# Reshaping a Minibinder's Interface with a TetR-Family Regulator

The starting design is a 63-residue minibinder that lays two helices and their connecting loop against a TetR-family transcriptional regulator from Bacteroidota.

Target sequence, possibly one domain of the protein: MTKKALLMSSQMEYNAKQIQIIEVAERLFSQKGFAGTSVRDIAQEADVNVSMISYYFGSKEKLIEALFQFRMTESSNRLETLMMASELSALQKFNVFIDSVIDRLMGNQCFHNIMMREQLSSERTPVISEYIRGLKMRNVELIARMIREGQDAGDFRKDINVSLVTTTLYGTVNYAIATQDFYRIINGLEQLSDEAFHQHLRTELSQHLKNLFKSTITNEHHVQN

Starting binder: NLSGKKLTKEQRKKLADTILMIEDLIEALNQSDDNSPQMKKAKKSFQKEYDRLLKIFEEDEKQ

All structures here are predicted, and every outcome is a computer's assessment of them rather than a measurement.

The binder covers two main patches. Near the target's N-terminus, binder Ile19, Leu20, Leu54 and Phe57 gather around target Leu7. In the other patch, binder Leu25 meets target Thr81 and Leu82, while binder Met39 and Ala42 rest against target Leu88. The binder's loop adds polar links to target Gln92 and Lys210.

Each trial changes the binder and is compared with the baseline, the best design up to that point.

## The connecting loop and the N-terminal patch

Trial 1 combines Asp34→His and Leu54→Ile. Asp34, in the loop, hydrogen-bonds to target Gln92, and Leu54, in helix 2, touches target Lys3 and Leu7. The pair is predicted to be severely damaging and is discarded. No reliable binding arrangement emerges. Histidine may spoil the hydrogen bond, or isoleucine may fit poorly, but their effects cannot be separated.

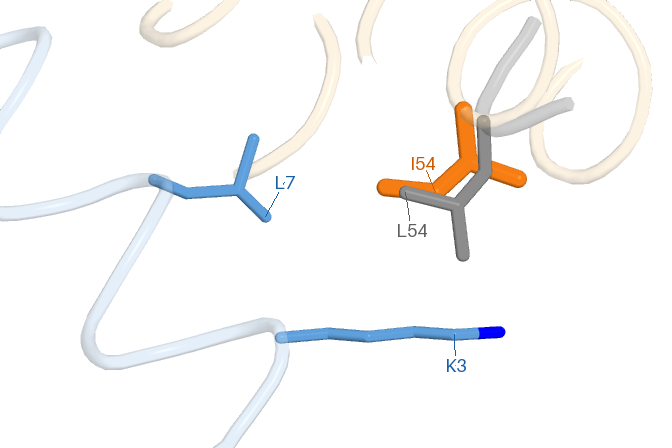
Leu54→Ile beside target Lys3 and Leu7, with the old side chain gray, the new one orange and target residues blue. Each close-up shows one of several predicted models, with close polar atoms joined by dashes; the text follows the consensus of the predictions, so the two can differ.

Trial 2 makes Asp33→Ser in the loop and Glu61→Asp in helix 2. Asp33 forms a salt bridge with target Lys210, while Glu61 only grazes target Leu6. The calculation disfavors the pair. Asp61 settles against target Leu6, but Ser33 finds no lasting partner, and binder Lys13 loses its backbone hydrogen bond to target Gln11. The missing salt bridge is a plausible cause, though it is not tested alone.

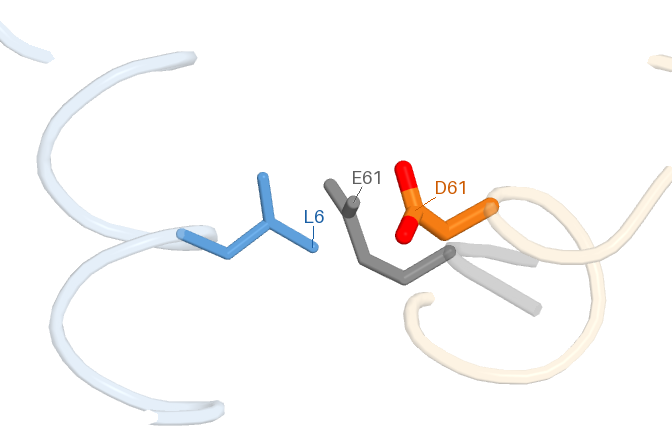
Glu61→Asp beside target Leu6.

Trial 3, Glu58→Arg, reverses the charge of a helix 2 residue lying against target Lys3. It is predicted to be tolerated, without gain, so the baseline stays. Arg58 hydrogen-bonds to target Thr2, and helix 1 trades contacts with target Leu7 and Gln11 for others with Leu6, Ser9 and Ser10. These exchanges may roughly cancel.

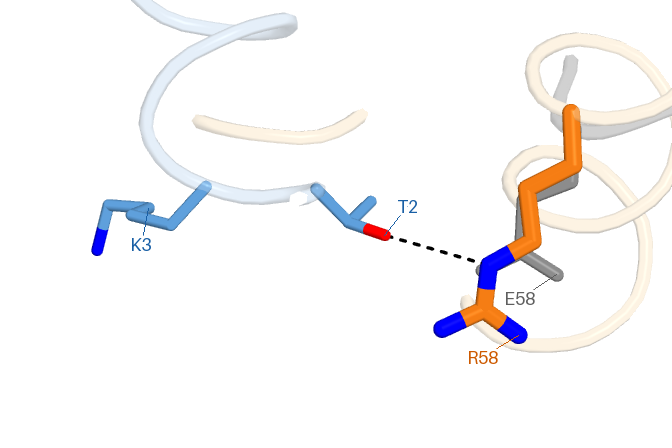
Glu58→Arg with target Thr2 and Lys3.

Trial 4 alters helix 1 with Lys13→Ala and Leu29→Arg. Lys13 has the backbone hydrogen bond to target Gln11, and Leu29 touches target Val96. The result is computed to be strongly unfavorable, and the binder cannot be placed with confidence. Putting a charge against nonpolar valine is a likely cost, although the alanine may contribute.

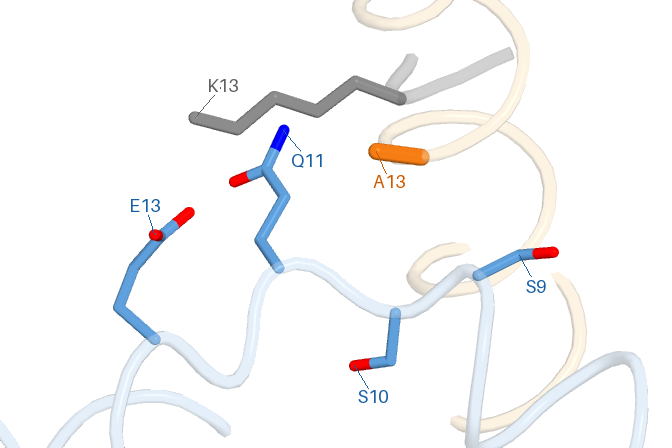
Lys13→Ala near target Ser9, Ser10, Gln11 and Glu13.

Trial 5 pairs Asp34→Gln with Glu58→Trp, replacing partners of target Gln92 and Lys3, respectively. The calculation heavily disfavors it and gives no dependable complex. Both trials that replace Asp34 fare badly, suggesting that its short carboxylate suits the loop, but each includes another change.

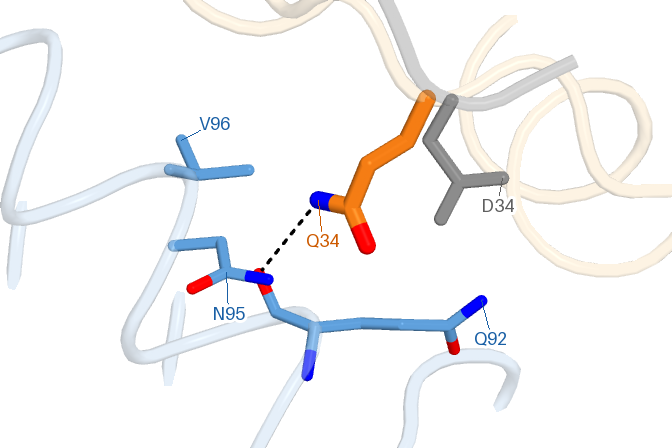
Asp34→Gln near target Gln92, Asn95 and Val96.

## The middle of the helical faces

Trial 6, Ala42→Val, enlarges a helix 2 residue nestled against target Glu87 and Leu88. It is predicted to be damaging. With no trustworthy arrangement to inspect, one can only infer that a branched side chain crowds this target loop.

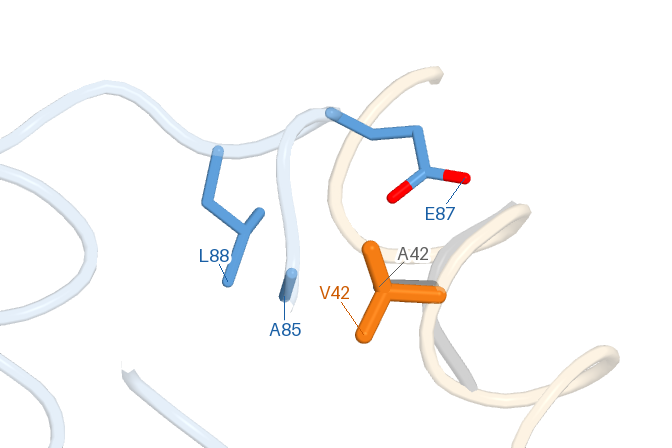
Ala42→Val beside target Ala85, Glu87 and Leu88.

Trial 7 makes Leu25→Trp, where helix 1 meets target Thr81 and Leu82. The change is computed to be unfavorable. Tryptophan keeps those neighbors, reaches target Arg78, Val96 and Ser100, and hydrogen-bonds to the Arg78 backbone. Among other shifts, binder Asp24 stops resting against Arg78, and binder Lys13 loses its hydrogen bond. The bulky ring may displace the helix, so a wider reach need not mean a better fit.

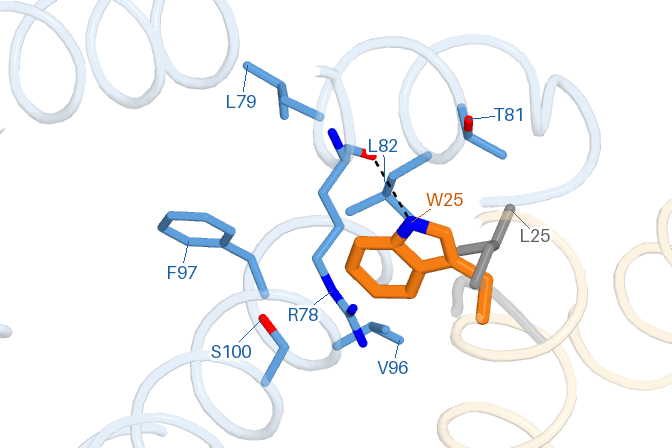
Leu25→Trp among target Arg78, Thr81, Leu82, Val96 and Ser100.

Trial 8, Leu20→Tyr, changes a helix 1 residue touching target Leu7 and Met8. It is predicted to be tolerated, with no advantage, and is not kept. Tyrosine hydrogen-bonds to the backbone of target Glu74, and binder Ala28 reaches target Arg78. These gains may be offset by the loss of binder Glu23's salt bridge to target Lys4 and of binder Lys13's hydrogen bond.

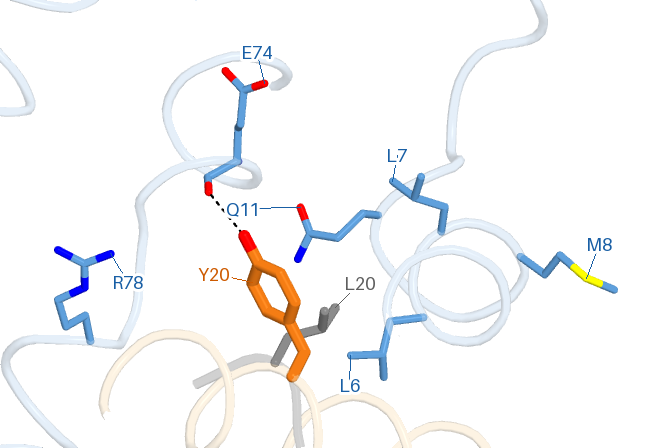
Leu20→Tyr with target Leu7, Met8, Glu74 and Arg78.

Trial 9 combines Asp17→Ile and Leu25→Gln in helix 1. Asp17 brushes target Gln11, and Leu25 lies against target Thr81 and Leu82. The pair is computed to be about neutral, leaving the baseline in place. Gln25 retains leucine's neighbors, Ile17 meets target Ser10, and nearby contacts rearrange. Position 25 may accept a neutral polar group of similar size, unless Ile17 is masking a cost.

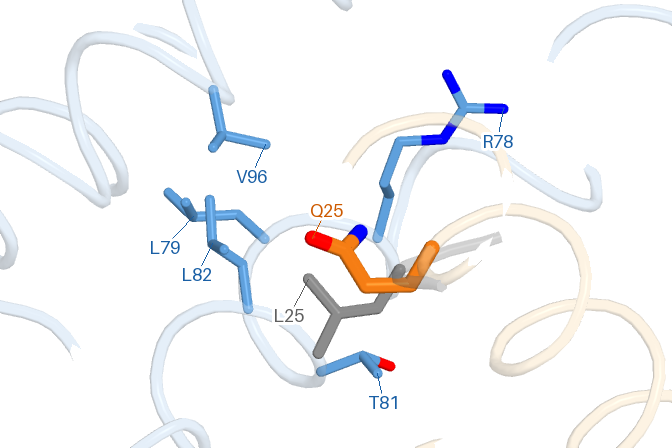
Leu25→Gln near target Arg78, Leu79, Thr81, Leu82 and Val96.

Trial 10 repeats Leu25→Trp, beside target Thr81 and Leu82, and adds Met39→Asn, where helix 2 touches target Leu88. The combination is predicted to be highly damaging, and no convincing complex forms in the model. Since tryptophan alone costs less, losing methionine's nonpolar contact probably adds to the harm.

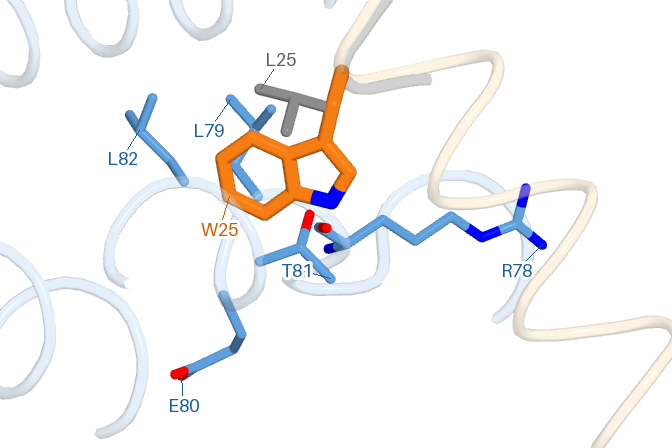
Leu25→Trp, laid onto the earlier design's pose, near target Arg78, Thr81 and Leu82.

Trial 11 introduces Leu20→Arg and Leu25→Lys. The former leucine touches target Leu7 and Met8, and the latter target Thr81 and Leu82. The calculation strongly disfavors the pair, leaving the binder's placement uncertain. Burying charges against nonpolar surfaces is a likely reason, perhaps compounded by repulsion from target Arg78.

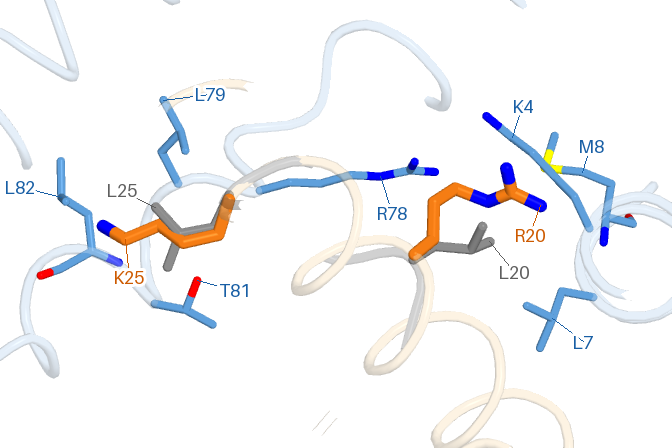
Leu20→Arg and Leu25→Lys, laid onto the earlier design's pose, near target Leu7, Met8, Arg78, Thr81 and Leu82.

Trial 12 makes Gln38→Met and Ala42→Gly in helix 2. Gln38 skims target Glu87, Leu88 and Gln92, while Ala42 sits against the first two. The outcome is computed to be very unfavorable, with no well-defined binding mode. Glycine removes a methyl contact and tends to loosen helices. Alongside the valine result, this suggests that alanine suits the space, although Met38 may share the blame.

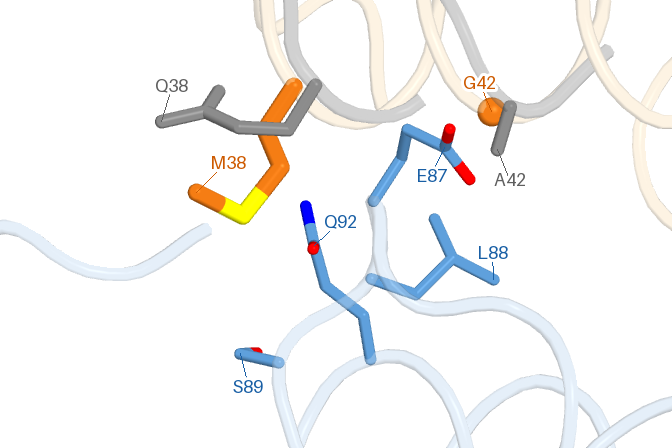
Gln38→Met and Ala42→Gly beside target Glu87, Leu88, Ser89 and Gln92.

## Around target Thr81

Trial 13, still built on the starting design, makes Leu25→Val against target Thr81 and Leu82. It is predicted to be advantageous and becomes the baseline. Valine keeps both neighbors and also touches target Leu79. A shorter nonpolar side chain may let the helices seat together more comfortably.

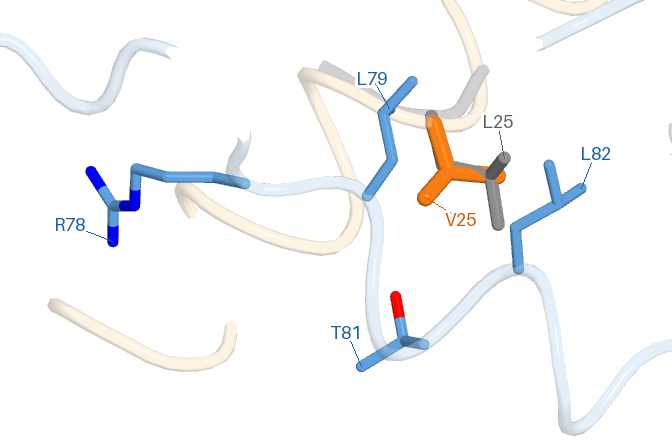
Leu25→Val with target Arg78, Leu79, Thr81 and Leu82.

Trial 14 adds Met21→Arg in helix 1 and Leu54→Tyr in helix 2. In the baseline, Met21 touches target Arg78 and Thr81, and Leu54 touches target Lys3 and Leu7. The pair is favored by the calculation, and both changes are carried forward. Arg21 forms a salt bridge with target Glu80 while lying against the like-charged Arg78, and Tyr54 keeps leucine's partners. Binder Glu23 loses its salt bridge, and binder Glu61 its contact with target Leu6. The new charge pair, the broader aromatic surface or both may outweigh these costs.

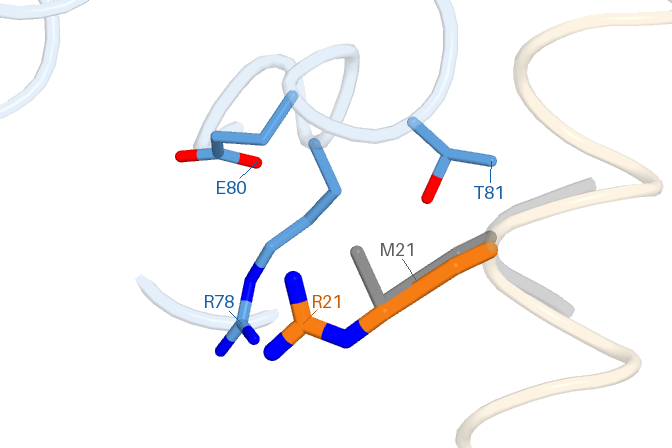
Met21→Arg beside target Arg78, Glu80 and Thr81.

Trial 15, Val25→Ile, adds a carbon to a side chain that now touches target Thr81 and Leu82. It is computed to be unfavorable, so valine stays. Isoleucine reaches target Leu79, but binder Ala28 loses its contact there, and binder Leu20 leaves target Gln11. Touching Leu79 therefore seems insufficient to explain valine's advantage, and compactness is the likelier reason.

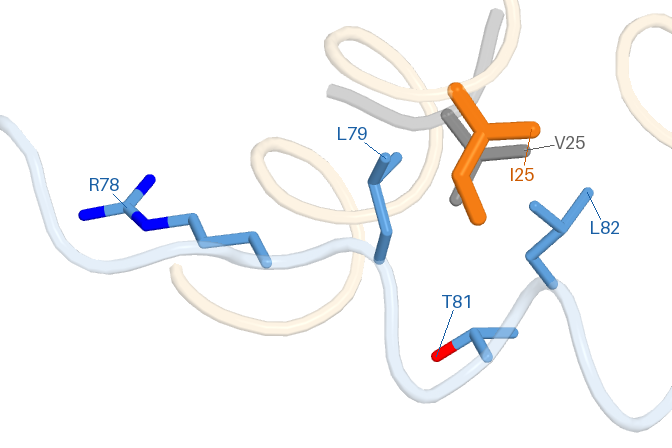
Val25→Ile among target Arg78, Leu79, Thr81 and Leu82.

## The whole interface

The best design comes from trial 14 and carries Met21→Arg, Leu25→Val and Leu54→Tyr. The calculation strongly favors it over the start and predicts its interface with confidence.

Final binder: NLSGKKLTKEQRKKLADTILRIEDVIEALNQSDDNSPQMKKAKKSFQKEYDRLYKIFEEDEKQ

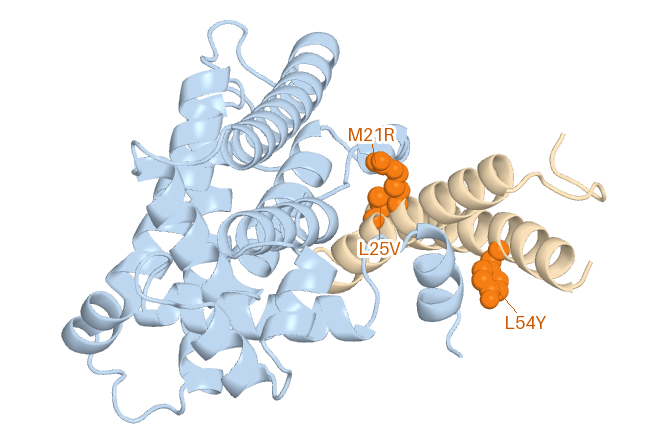
The final complex, with the target pale blue, the binder pale orange and side chains that differ from the start as orange spheres.

For this target, the predictions favor nonpolar or aromatic side chains at binder positions 19, 20, 54 and 57, around target Leu7. In the other patch, they favor a compact valine at 25 and alanine at 42. Evidence from paired changes also supports keeping positions 29 and 39 hydrophobic, and retaining binder Asp33 and Asp34 opposite target Lys210 and Gln92. Arginine at 21, within reach of target Glu80, is favored together with tyrosine at 54.

The predictions argue against extra bulk at 25 or 42 and, less directly, against glycine at 42 or positive charges at 20, 25 and 29. Overall, they favor side chains that fit the available space over those that simply touch more of the target.